Side-chain substitutions in a minibinder against a DUF2188 domain-containing protein

The starting design is a helical minibinder of 93 residues, modelled with its first and third helices lying against a DUF2188 domain-containing protein from the Terrabacteria group. Every structure and binding outcome here comes from prediction, and none has been measured.

Starting design: SMTLQEKLIAHVFYFMDIIKGRVGGKILTNADKLEALKEQRVAVEEFIEELENSPEATKAELKLAKTLLELIEGAIARLENEVDEEEAEEKNN

Target: MADFTDSQAAVIRIERAEEGRWDLTLISDAGVRMGHGVYLFDASQDDDEDELEAAAEFVRDQGLSFERDAVVADGPDAFWAPLVPVA

Predicted complex (target, then binder):
């Protein structure tokens, strides 16, 4: 039996796929994609589009968090952040 | 002439390509991955020094680069074990 370690999400990528849609990708500590979420912004509503808050909720459901001041922008359409366990 | 941010993101994508086992159209064995990651570790260590010495680097960029280095080091350790196991199995056949 090969050694088996539960993969843990280590980085999130937050990428605009198209207008009103953000894809949320979890990348494991082994460097593989392990989870995916989608955030849809409805421009007909008066709520602020906040892709970082959507990403924060997505990872919180999995016991993880990131700091807003640790987010790295990759142009206007993508962001990256290291993930840490919720304290 | 890439910005520091662009270099950082390129390192992240390259790490993911190595782990996936496809770099530049070449399919990598575990030994190939291990060698590529050891080379990348050196490059990322040098890049972190560049970030620490650059007034335009942000704390977020530095933190992500250090996180990437940790991921590289963990992948090296795992792959060293996998390569050792593959070699042992070859000797037993």
């Amino acid at each position: 039996m090969a050694d088996f370690t539960d993969s843990q999400a280590a980085v999130i990528r937050i990428e605009r796929a198209e207008e009103g849609r953000w894809d949320l990708t979890l990348i494991s500590d082994a460097g593989v994609r392990m989870g995916h979420g989608v955030y849809l912004f409805d421009a007909s509503q008066d709520d602020d589009e906040d892709e970082l808050e959507a990403a924060a909720e997505f990872v919180r459901d999995q016991g993880l968090s990131f700091e807003r001041d640790a987010v790295v922008a990759d142009g206007p359409d993508a962001f990256w952040a290291p993930l840490v366990p919720v304290a | 002439s890439m910005t520091l941010q662009e270099k950082l993101i390129a390192h992240v994508f390259y790490f993911m390509d190595i782990i996936k086992g496809r770099v530049g159209g070449k399919i990598l064995t575990n030994a190939d991955k291990l060698e590529a990651l050891k080379e990348q570790r050196v490059a990322v260590e040098e890049f972190i020094e560049e970030l620490e010495n650059s007034p335009e680097a942000t704390k977020a960029e530095l933190k992500l680069a250090k996180t990437l280095l940790e991921l590289i080091e963990g992948a090296i350790a795992r792959l060293e074990n996998e390569v050792d196991e593959e070699e042992a199995e070859e000797k037993n056949n």

Along binder helix 1, I9, V12, F13 and M16 gather around target W80, a strand residue, while F15 and I19 cover the target loop at A30 and G31. On helix 3, A60 meets target A70, K63 forms a salt bridge with target E67, and L64 and L71 add nonpolar contacts. Each design below makes one substitution in the template, meaning the best binder so far, beginning with this one.

Does A60→Y compromise binding relative to the template?

Result: Yes, it is predicted to weaken binding. The helix 3 alanine rests against A70 in a helical stretch of the target, and with tyrosine the binder cannot be placed reliably. The ring probably needs more room than this spot offers.

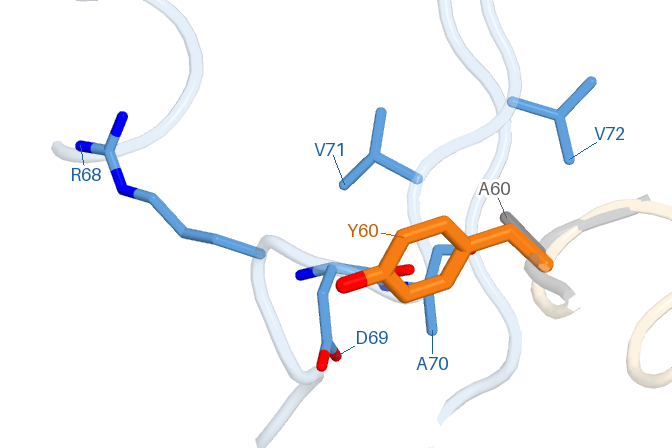
A60→Y laid onto the template's pose near target A70 and V72, with the old side chain gray, the new one orange and target residues blue. These views use one predicted model apiece and draw its polar contacts as dashes; only those that persist from model to model count as bonds in the text.

Would the F13→N variant outcompete the template for the target?

Result: Plausibly not; they look evenly matched in the prediction. On helix 1, phenylalanine lies against target R13 and W80, whereas asparagine hydrogen bonds to target D74, and several other contacts shift. The new bond may offset the loss of the ring. The template keeps F13.

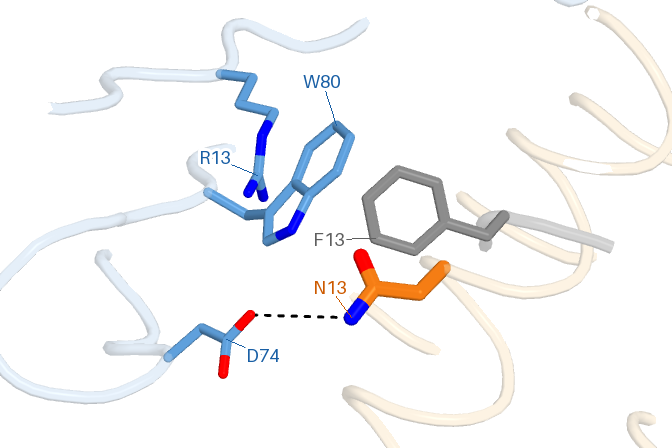
F13→N with target R13, D74 and W80.

If L64→K were adopted, would it be worth keeping for binding purposes?

Result: No, modelled binding declines with it. This helix 3 leucine fits among target V11, V72 and P82, and the lysine variant has no dependable docked position. Burying a charge in such a hydrophobic patch is likely to be costly.

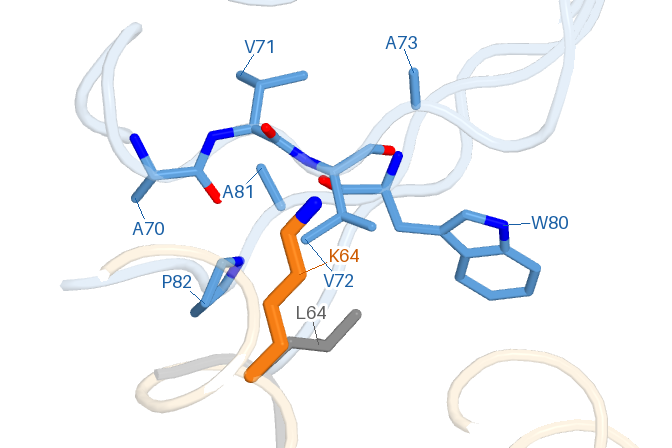
L64→K laid onto the template's pose near target V72, W80 and P82.

Is binding better after F15→I, or not?

Result: It is predicted to be worse. The helix 1 phenylalanine covers target A30 and G31, and with isoleucine the binding arrangement becomes uncertain. Such small target residues leave their backbone accessible, and a broad ring may cover it better than a shorter, branched chain.

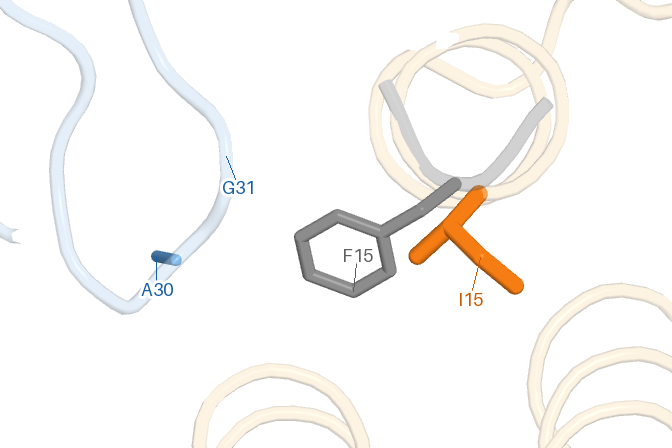
F15→I beside target A30 and G31.

Does A60→I compromise binding relative to the template?

Result: Yes, computed binding suffers. Alanine's contact with target A70 gives way to a complex that cannot be modelled with confidence. Isoleucine keeps the site nonpolar, so bulk is the likelier problem, as with tyrosine.

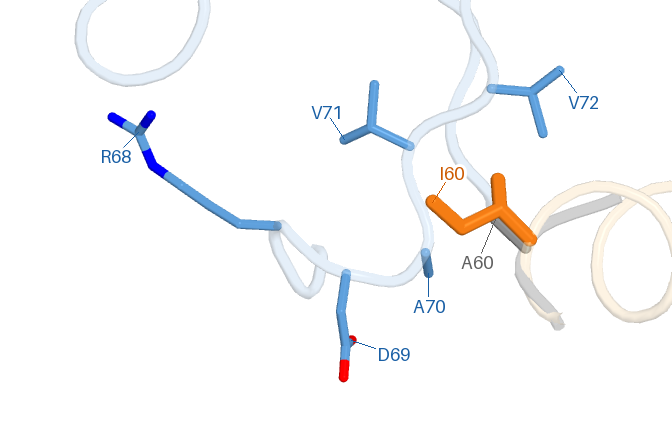
A60→I laid onto the template's pose near target D69, A70 and V71.

Would the I9→N variant outcompete the template for the target?

Result: Yes, plausibly it would, and by a large predicted margin. On helix 1, isoleucine simply leans against target D74 and W80. Asparagine hydrogen bonds to both, and to the backbone of target A73. Binder L64 also gains contact with target W80, although binder Q5 loses its bond to the target A73 backbone. An amide can both donate and accept hydrogen bonds, so it probably satisfies polar groups that isoleucine only covers. This design becomes the template.

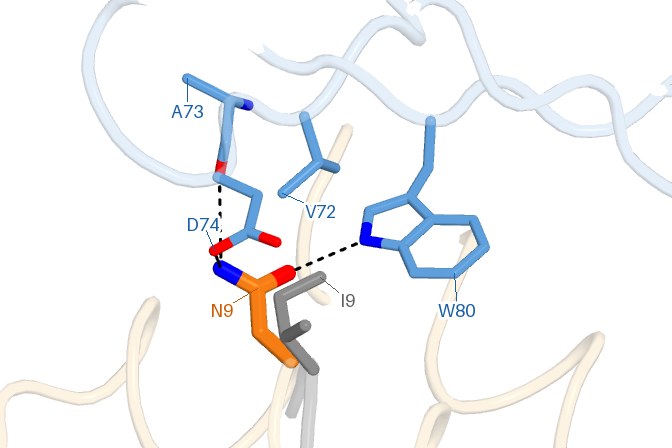
I9→N with target V72, A73, D74 and W80.

If F13→Q were adopted, would it be worth keeping for binding purposes?

Result: No, predicted binding declines sharply. The ring's contacts with target R13 and W80 disappear, and glutamine finds no lasting partner. Unlike the earlier asparagine, it makes no bond to target D74 in return, perhaps because it is longer or because binder N9 now engages that residue.

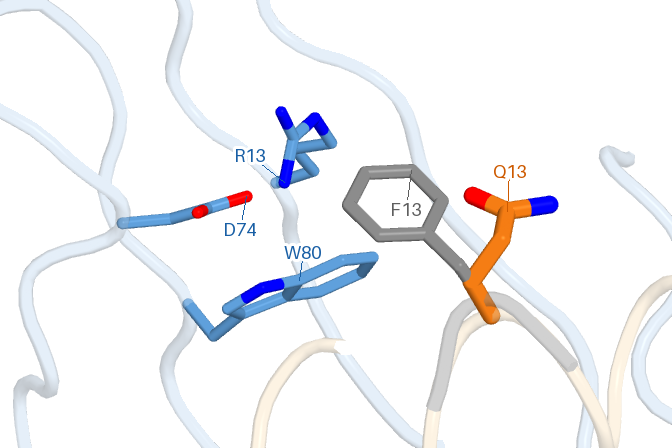
F13→Q with target R13, D74 and W80.

Is binding better after F13→E, or not?

Result: No, the model has it worse. Glutamate gives up the packing against target R13 and W80 and puts a negative charge near target D74, where repulsion is likely. Binder Q5 regains its bond to the target A73 backbone, which may soften the loss.

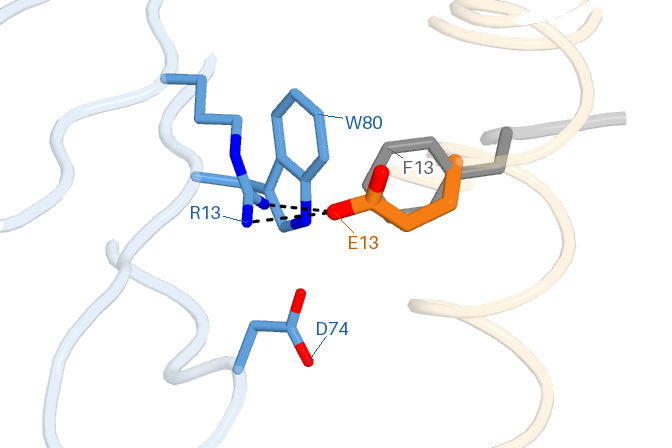
F13→E beside target R13, D74 and W80.

Does A60→H compromise binding relative to the template?

Result: Yes, and the predicted loss is large. With histidine replacing the alanine against target A70, no trustworthy placement emerges. A polar ring apparently shares the difficulty of the other bulky replacements.

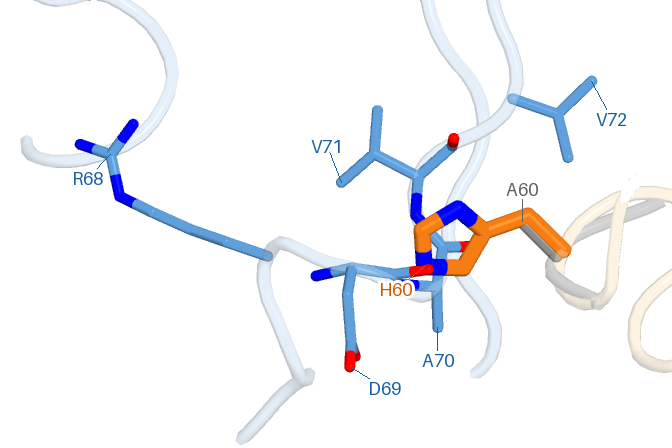
A60→H laid onto the template's pose near target A70, V71 and V72.

Would the L71→K variant outcompete the template for the target?

Result: No, it is expected to lose by a wide margin. The helix 3 leucine touches target A10 and D29. Lysine could in principle pair with that aspartate, but the variant settles into no clear binding position. The site seems to need leucine's nonpolar shape despite the acid nearby.

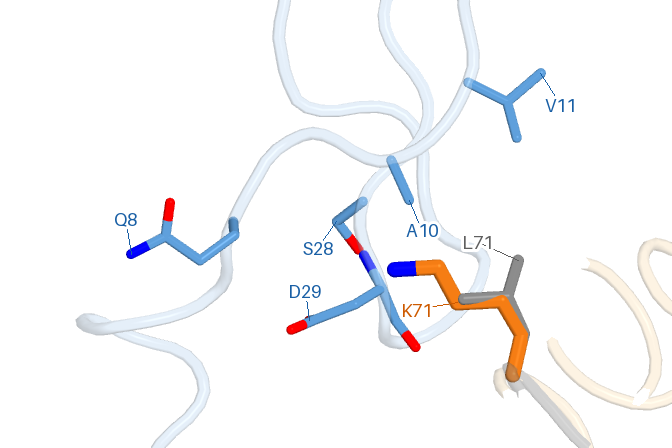
L71→K laid onto the template's pose near target A10, V11 and D29.

If A60→L were adopted, would it be worth keeping for binding purposes?

Result: No, computed binding falls steeply. Alanine sits against target A70, whereas leucine leaves the docking in doubt. Leucine is well suited to helices, so crowding is a more plausible cause than a disturbed helix 3.

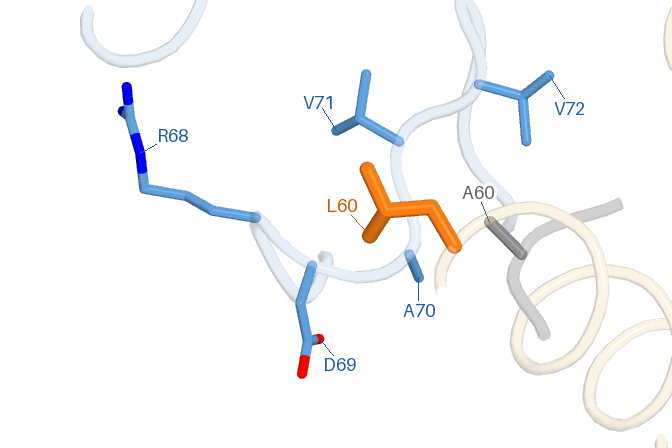
A60→L with target D69, A70 and V72.

Is binding better after V12→L, or not?

Result: Yes, it is predicted to be far better. Both side chains reach target W80 from helix 1, but the surrounding contacts change. Binder F15 gains target I27, and binder M16 and K20 gain target V32. Meanwhile binder Q5 and L8 lose touch with target A73 and V72, respectively, and binder N9 loses its bond to the target A73 backbone. Leucine's longer reach and greater helix preference may seat the helix better over the tryptophan. The new template carries N9 and L12.

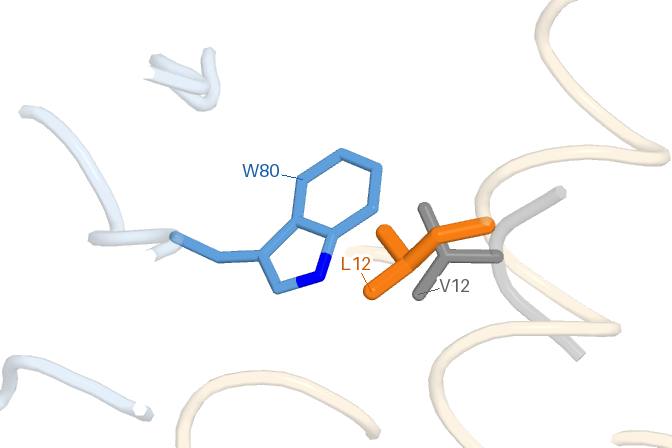
V12→L beside target W80.

Does N81→V compromise binding relative to the template?

Result: No, it roughly matches the template in predicted binding. Neither side chain keeps up a contact with the target from this position on helix 3, which probably explains why the change in polarity matters so little. N81 stays.

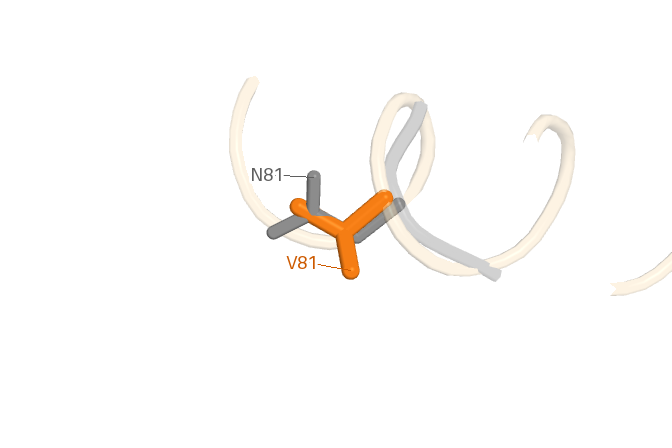
N81→V, with no target residue close enough to be drawn.

Would the A60→E variant outcompete the template for the target?

Result: No, the prediction has it losing heavily. Once glutamate replaces the alanine facing target A70, the binder's position is unresolved. Its charge may be unwelcome near this acidic stretch of the target, but added size is what all the replacements here have in common.

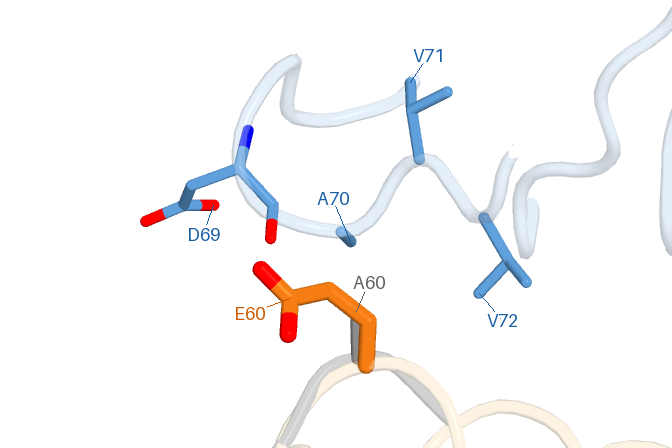
A60→E laid onto the template's pose near target D69 and A70.

If I19→M were adopted, would it be worth keeping for binding purposes?

Result: Yes, modelled binding improves with it. In the template, this helix 1 isoleucine touches target G31 and V32, while methionine lies against target A30. Binder F15 moves from target I27 back to A30 and G31, binder Q5 recovers contact with target A73, and binder M16 and K20 leave target V32. A flexible, unbranched chain may fit this loop more comfortably. M19 joins N9 and L12 in the template.

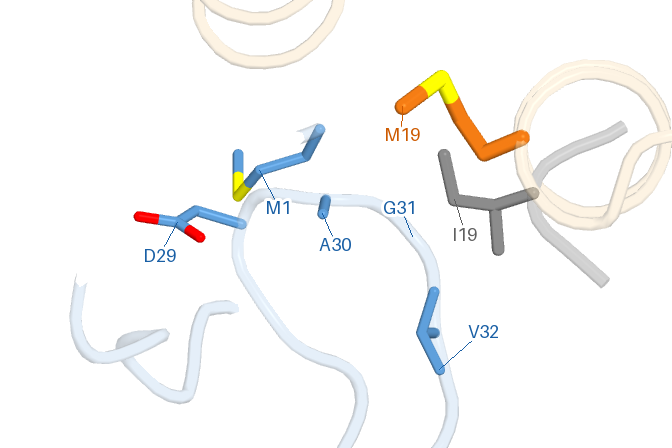
I19→M with target A30, G31 and V32.

Is binding better after F13→S, or not?

Result: No, it is computed to be worse. Serine holds no stable contact where phenylalanine meets target R13 and W80. Elsewhere, binder Q5 and L8 gain target V72 and binder N9 regains its bond to the target A73 backbone, while binder F15, E61 and E82 lose target A30, V72 and A2, respectively. These shifts apparently do not make up for the missing ring.

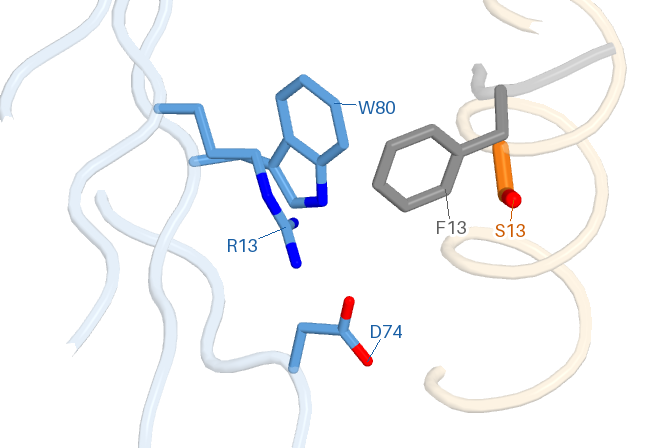
F13→S with target R13, D74 and W80.

Does R78→P compromise binding relative to the template?

Result: No, predicted binding is about the same. The helix 3 arginine only grazes target D29, and proline has no persistent partner, while binder E82 loses contact with target A2. Proline tends to disrupt helices, but this position may be too peripheral for that to affect the interface much. The template keeps R78.

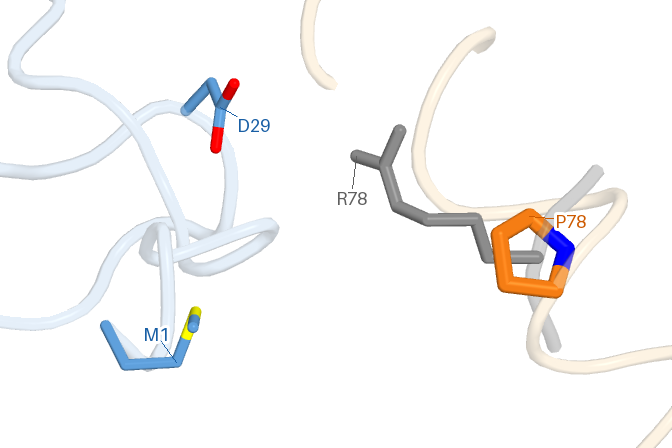
R78→P near target M1 and D29.

The best design of the series combines I9→N, V12→L and I19→M. It is predicted to bind far better than the starting design, and its interface is modelled with confidence.

Final design: SMTLQEKLNAHLFYFMDIMKGRVGGKILTNADKLEALKEQRVAVEEFIEELENSPEATKAELKLAKTLLELIEGAIARLENEVDEEEAEEKNN

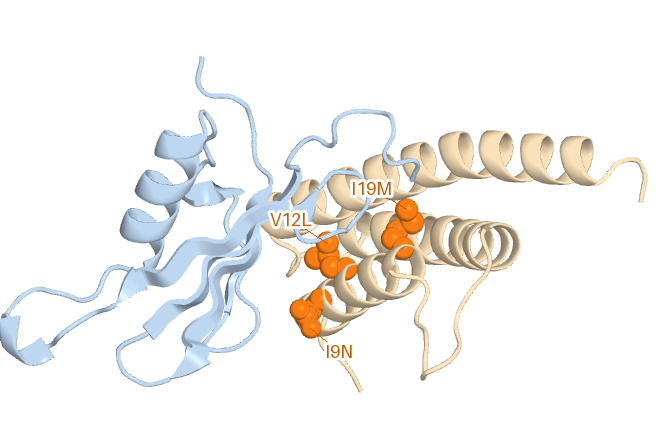
The whole final complex, with the target pale blue, the binder pale orange and the side chains that differ from the start as orange spheres.

The predictions favor a binder whose first helix surrounds target W80 with both polar and nonpolar groups. Asparagine at binder position 9 hydrogen bonds to target D74 and W80, while leucine at 12 and phenylalanine at 13 rest against the tryptophan, as does M16, which is never varied. Over the target loop at A30 and G31, they favor phenylalanine at binder position 15 and methionine at 19, each in preference to isoleucine.

On helix 3, the predictions favor a small alanine at position 60, facing target A70, and leucines at 64, against target V72, W80 and P82, and at 71, against target A10 and D29. The salt bridge from binder K63 to target E67 is retained, though its value is untested, and the substitutions at binder positions 78 and 81 make little difference. Predicted binding argues against larger side chains at 60, lysine at 64 or 71, an acid at 13 beside target D74, and removal of the ring at 13 without a compensating interaction at that position.